# Mutating a minibinder against ribosome hibernation promoting factor

The binder covers a patch of β-sheet and adjoining loops on bacterial ribosome hibernation promoting factor, a surface that mixes charged, polar and nonpolar side chains. Two helices of the 65-residue minibinder lie across it.

Target sequence: MKLPLQITVRNASVSEAVKNEIHEKASKLDQFSDHIMGCRVTVDSPHRHQHQGVLYKVQIDLTVQGSELVVKRQPHEDIYVAIRDAFDAVRRQLEDYERRLRGDVKNHKSATRARVSKLFPQEGYGFLEAPDGQEIYFHRNSVLKDAFDRMKIGTEVRFVEELGEKGPQASTVEMIRARRGREAQA

Starting binder: PPDFTPEEVDALMDALHAGYRRGNRMIDESPALSDEEKALYRQMLDAGFVRAYAFLLEAAPRAAQ

All structures and binding changes here are computed predictions, not measurements. Each round mutates the incumbent, the best design so far, and mutations carry forward only where stated.

## Round 1: D14Q/R21I

On binder helix 1, D14 forms salt bridges with target R10 and R40, and R21 with target E68. Is D14Q/R21I a poorer binder than the incumbent?

Result: Yes, it is predicted to be poorer. No reliable pose emerges, plausibly because complementary charges are lost.

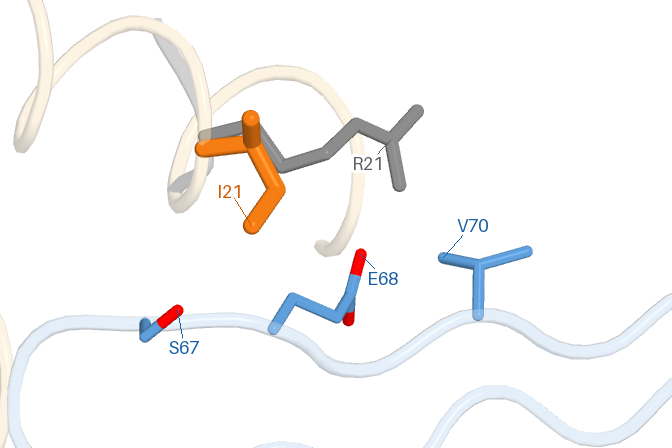
R21I overlaid on the earlier pose near target S67, E68 and V70, with the old side chain gray, the new orange and the target blue. Each close-up shows one of several predicted models, with close polar atoms joined by dashes; only those that persist from model to model count as bonds in the text.

## Round 2: M44F/D46N

On binder helix 2, M44 has no lasting contact, while D46 rests against target M37. Claim: M44F/D46N binds better. Agree or disagree?

Result: Disagree; predicted binding is about equal. The binder shifts and N46 adds target Q65, perhaps offset by the loss of binder H17's hydrogen bond to target E68.

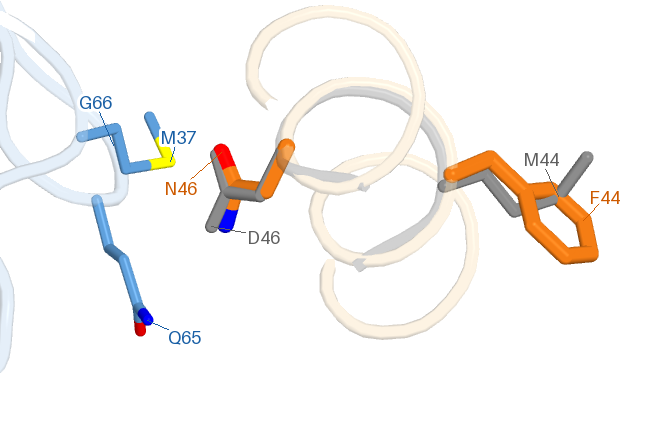
M44F/D46N with target M37, Q65 and G66, the old binder overlaid on the new pose.

## Round 3: R21Y/F49L

Binder R21 pairs with target E68, and F49 on helix 2 lies against target M37 and T63. Is binding worse or better with R21Y/F49L?

Result: Worse, in the prediction. The binder cannot be placed with confidence; the lost charge, the lost ring or both may be responsible.

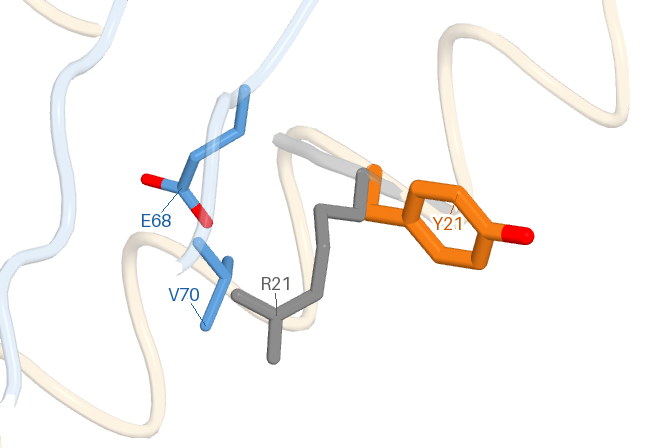
R21Y overlaid on the earlier pose near target E68 and V70.

## Round 4: D10W/E36Q

Binder D10 on helix 1 forms salt bridges with target R10 and R40, while E36 on helix 2 grazes target R113. Does D10W/E36Q compromise binding?

Result: Yes, modelled binding is compromised. The pose is uncertain, possibly because bulky, neutral tryptophan cannot replace an acid beside the arginines.

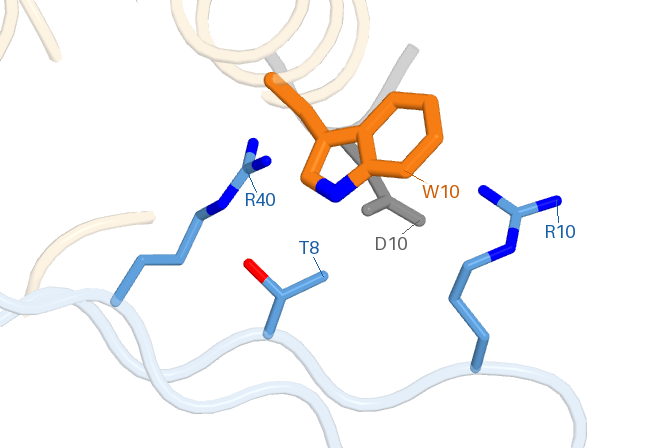
D10W with target T8, R10 and R40.

## Round 5: Y53F

Binder Y53 on helix 2 touches target P4 and G38 and hydrogen-bonds to the target backbone at P4 and C39. Is Y53F a poorer binder?

Result: No, it is predicted to be far better and becomes the incumbent. F53 keeps the packing without the hydroxyl. This spot seems to prefer a nonpolar ring, perhaps because the hydrogen bonds do not repay the cost of taking a hydroxyl out of water.

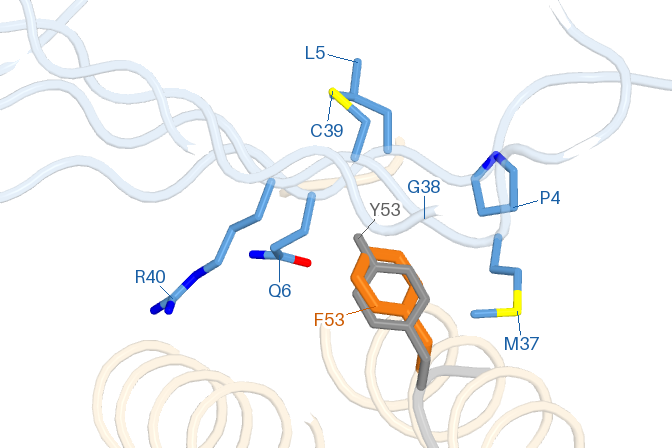
Y53F with target P4, G38 and C39.

## Round 6: M13F/H17N

On binder helix 1, M13 touches target Q6 and R40, and H17 leans on that same arginine. Claim: M13F/H17N binds better. Agree or disagree?

Result: Agree, it is expected to bind better, and both mutations carry forward. F13 keeps methionine's partners, N17 hydrogen-bonds to target T63 and E68, and binder D14 loses its bridge to target R10. Either the flat ring or the compact amide could supply the gain.

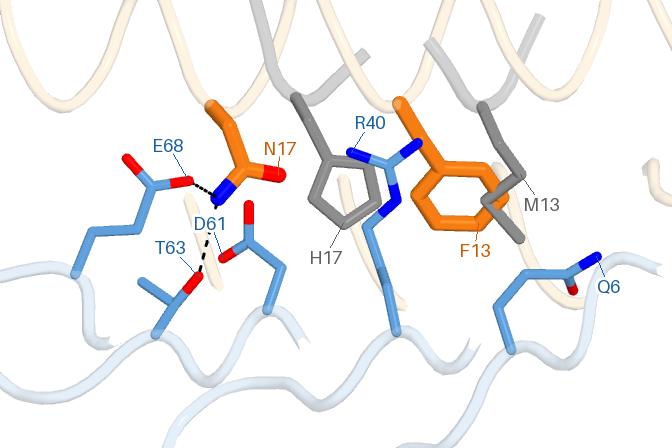
M13F/H17N with target Q6, R40, T63 and E68.

## Round 7: D46N/P61D

Binder D46 sits against target M37, while P61, late in helix 2, has no stable contact. Is binding worse or better with D46N/P61D?

Result: Better, as modelled, and both join the incumbent. N46 stays on M37, and hydrogen bonds appear from binder D10 to target T8 and from binder Y20 to the backbone of target V64. Local contacts do not explain the gain, and neither mutation is tested alone.

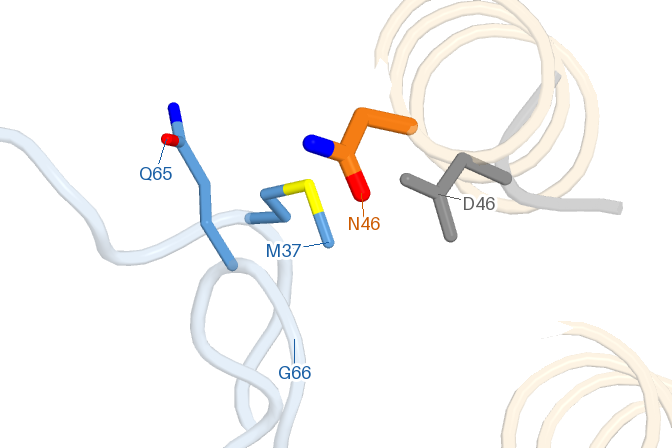
D46N with target M37, Q65 and G66.

## Round 8: F13Y

Binder F13 lies across target Q6 and R40. Does F13Y compromise binding?

Result: Yes, predicted binding is severely compromised. Y13 keeps R40 but leaves Q6, and binder N17 loses a hydrogen bond it makes to target R40 in the incumbent. The added hydroxyl probably unsettles this closely fitted cluster.

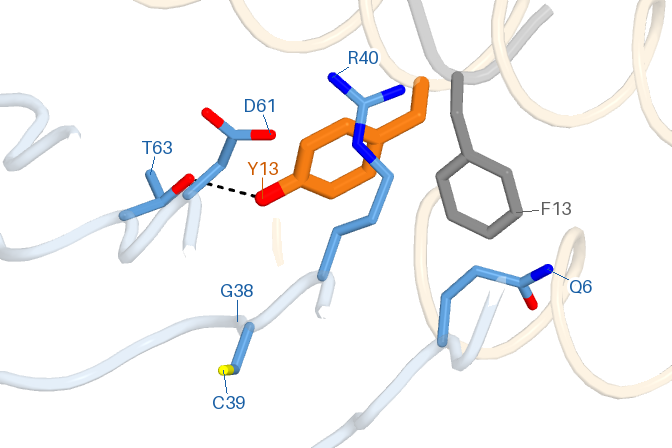
F13Y with target Q6, R40 and D61.

## Round 9: N17Q/F53W

Binder N17 hydrogen-bonds to target R40, T63 and E68, while binder F53 touches target P4, G38 and R40. Is N17Q/F53W a poorer binder?

Result: Yes, it is computed to be poorer. W53 adds contact with target C39 and a bond to the P4 backbone, but Q17 retains only the R40 bond. The longer amide may fit less well, or the larger ring may crowd its site.

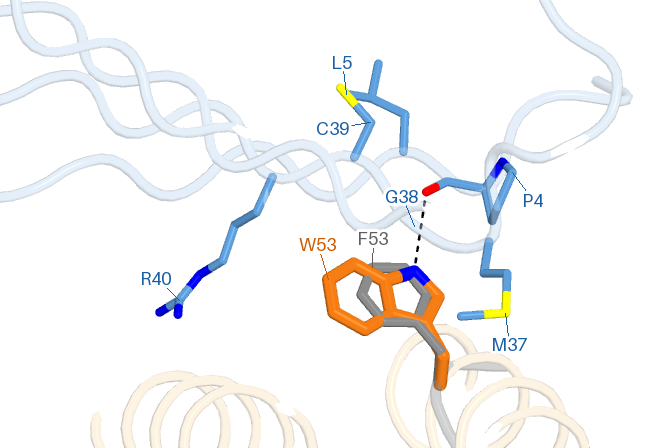
F53W with target P4, G38, C39 and R40.

## Round 10: N17H/E36H

Binder N17 bonds to target R40, T63 and E68; binder E36 has no steady partner. Claim: N17H/E36H binds better. Agree or disagree?

Result: Disagree; it is predicted to bind far worse. H17 touches target R40, D61 and E68 without hydrogen bonds, and H36 remains unengaged. The lost bonds are the likelier cause, though the pairing leaves this unproven.

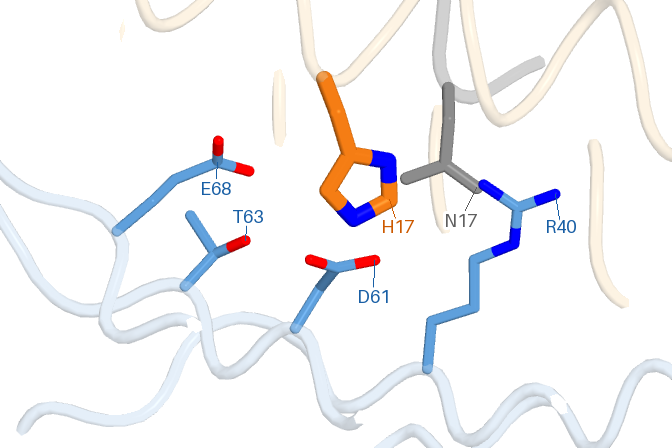
N17H with target R40, D61, T63 and E68.

## Round 11: E36K/F53Y

Binder E36 is off the interface, and F53 covers target P4, G38 and R40. Is binding worse or better with E36K/F53Y?

Result: Worse, as computed. K36 finds no partner. Y53 bonds to the backbone of target C39, while binder N17 trades its bonds to target R40 and T63 for one to D61. As in round 5, the hydroxyl seems unwelcome, although the charge reversal may contribute.

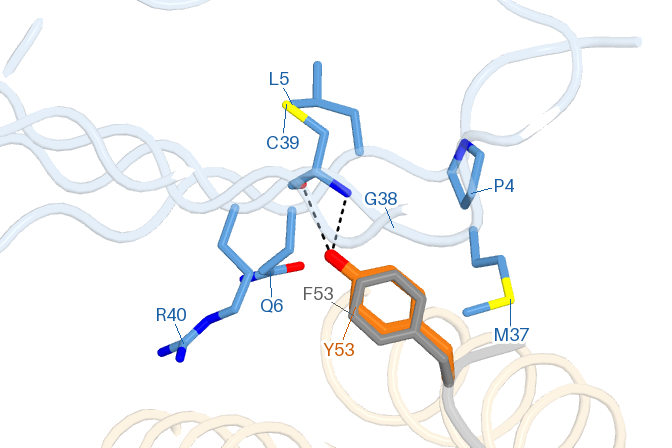
F53Y with target P4, G38, C39 and R40.

## Round 12: E36T/F49I

Binder E36 lacks a regular contact, whereas F49 presses on target M37 and T63. Does E36T/F49I compromise binding?

Result: Yes, modelled binding falls sharply. No dependable pose is found. Together with round 3, this suggests that a branched aliphatic side chain cannot replace the ring, though both rounds carry a second mutation.

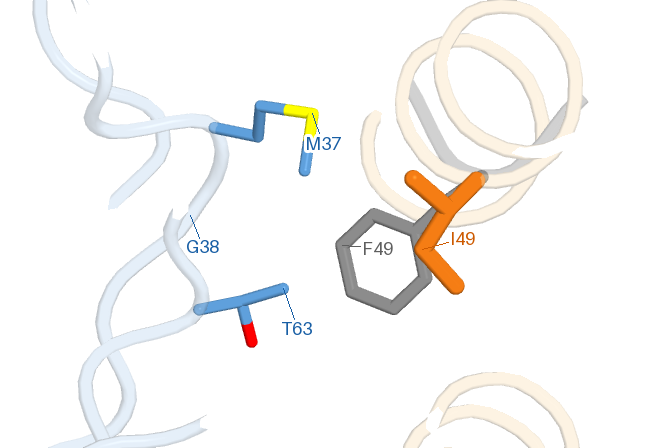
F49I with target M37, G38 and T63.

## Round 13: D10Q/D14Y

Binder D10 engages target T8, R10 and R40, and binder D14 also pairs with R40. Is D10Q/D14Y a poorer binder?

Result: Yes, it is predicted to be much poorer. The binder moves, Q10 holds only T8, and Y14 merely brushes R40. Removing both acids probably leaves the target's arginines without a countercharge.

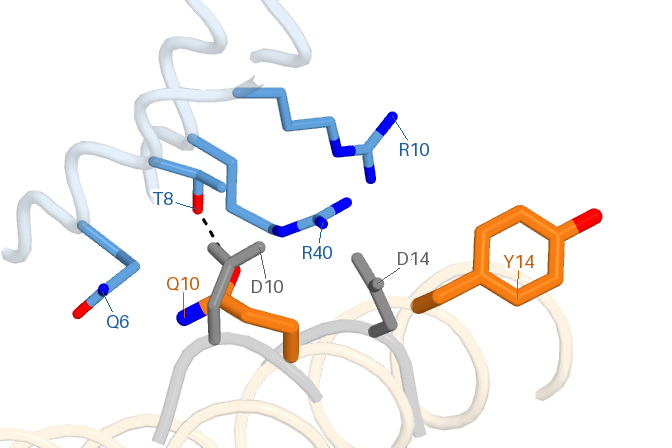
D10Q/D14Y with target T8, R10 and R40.

## Round 14: N46L

Binder N46 rests on target M37. Claim: N46L binds better. Agree or disagree?

Result: Disagree; it is expected to bind far worse. L46 adds target Q65, but the pose shifts, binder Y20 stops packing against target M37 and G66, and binder N17 loses its bond to target T63. Leucine's nonpolar bulk may lever the binder out of position.

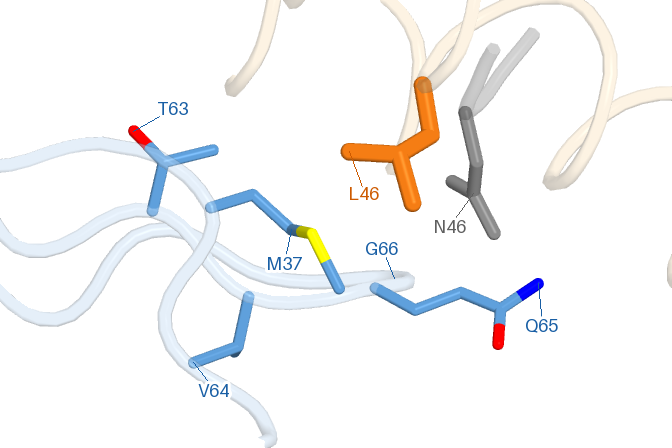
N46L with target M37, Q65 and G66.

## Round 15: N17Q/L57V

Binder N17 bonds to target R40, T63 and E68, while L57 on helix 2 meets target P4 and Q6. Is binding worse or better with N17Q/L57V?

Result: Worse, in the prediction. Q17 swaps target E68 for D61, and V57 only skims target L5 and Q6. Glutamine may be too long, valine too short, or both.

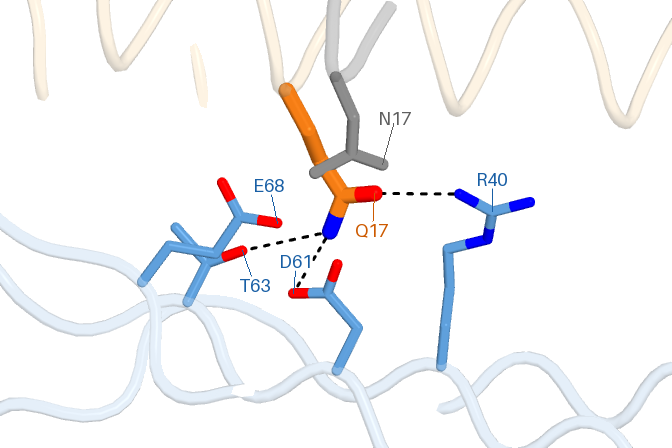
N17Q with target R40, D61, T63 and E68.

## Round 16: N24M

Binder N24 on helix 1 touches the target loop at G66. Does N24M compromise binding?

Result: Yes, computed binding is weaker. M24 still touches G66, while binder N17 stops packing against target E68. These small changes do not clearly explain the loss.

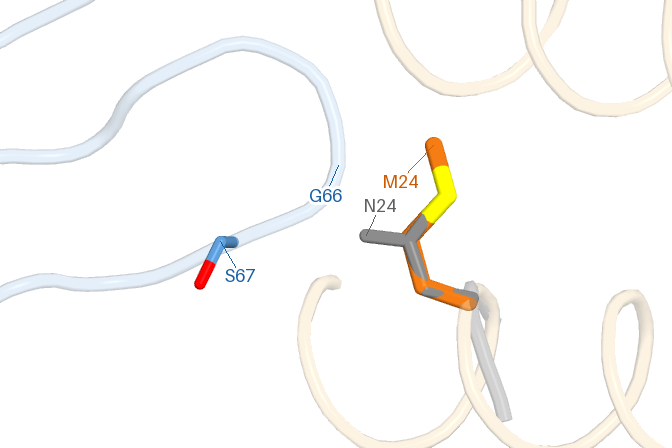
N24M with target G66 and S67.

## Round 17: N17Q/N46F

Binder N17 links target R40, T63 and E68, and binder N46 contacts target M37. Is N17Q/N46F a poorer binder?

Result: Yes, it is modelled as far poorer. Q17 lacks the T63 bond. F46 reaches target V64 and Q65, but binder Y20 and F49 both lose target M37. Echoing round 14, bulk at position 46 may displace more useful contacts.

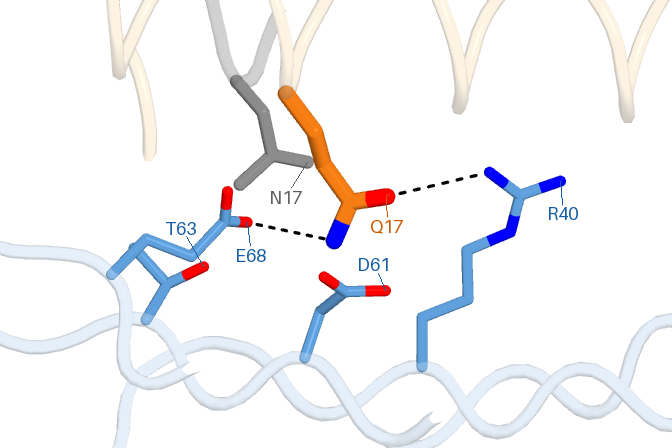
N17Q with target R40, D61, T63 and E68.

## Round 18: E36T/L57V

Binder E36 has no consistent contact, and L57 sits against target P4 and Q6. Claim: E36T/L57V binds better. Agree or disagree?

Result: Disagree; it is predicted to bind worse. T36 stays unengaged, and V57 again only grazes target L5 and Q6. The repeat points to valine's shorter reach without isolating it.

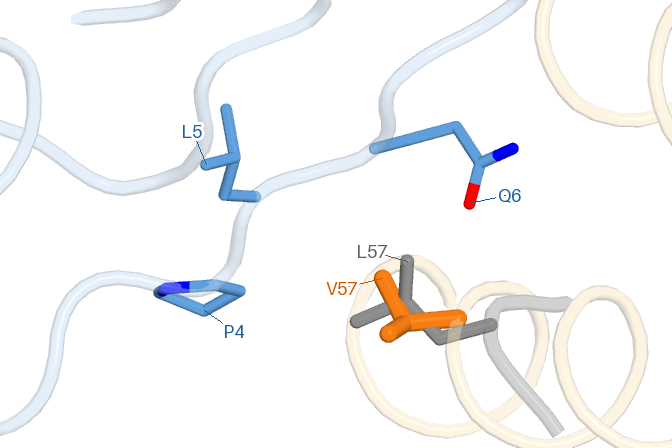
L57V with target P4, L5 and Q6.

## The final design: M13F/H17N/D46N/Y53F/P61D

The incumbent from round 7 is the overall best. Its interface is modelled with confidence, and it is predicted to bind far better than the start.

Final binder: PPDFTPEEVDALFDALNAGYRRGNRMIDESPALSDEEKALYRQMLNAGFVRAFAFLLEAADRAAQ

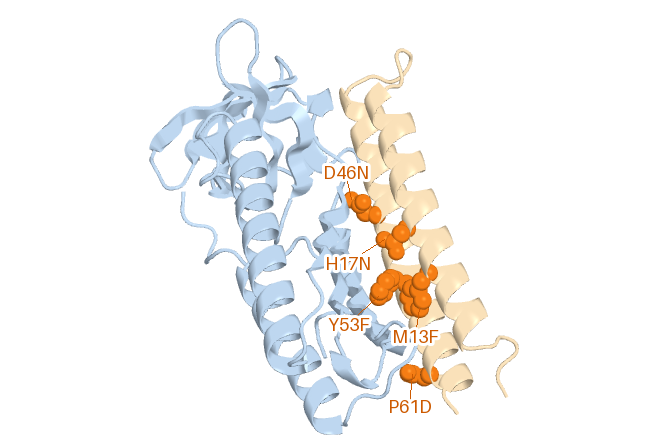
The whole final complex, with the target pale blue, the binder pale orange and side chains that differ from the start as orange spheres.

## What this target wants from a binder

On binder helix 1, the predictions favor acids at 10 and 14 facing the target's R10 and R40 patch, and arginine at 21 opposite target E68. Phenylalanine suits 13, over target Q6 and R40, and asparagine suits 17, bonding to target R40, T63 and E68. Binder N24 and the unmutated Y20 hold the target loop at G66.

On helix 2, they favor phenylalanine at 49 against target M37 and T63, phenylalanine at 53 over target P4 and G38, leucine's reach at 57, and a small polar residue at 46. Many of these preferences rest on paired mutations and remain inferences.

The single mutations give the clearest warnings: predicted binding suffers with a ring hydroxyl at 13 or 53, leucine at 46, or methionine at 24. The pairs also argue against removing the salt bridges, enlarging residue 17, or shrinking 49 or 57.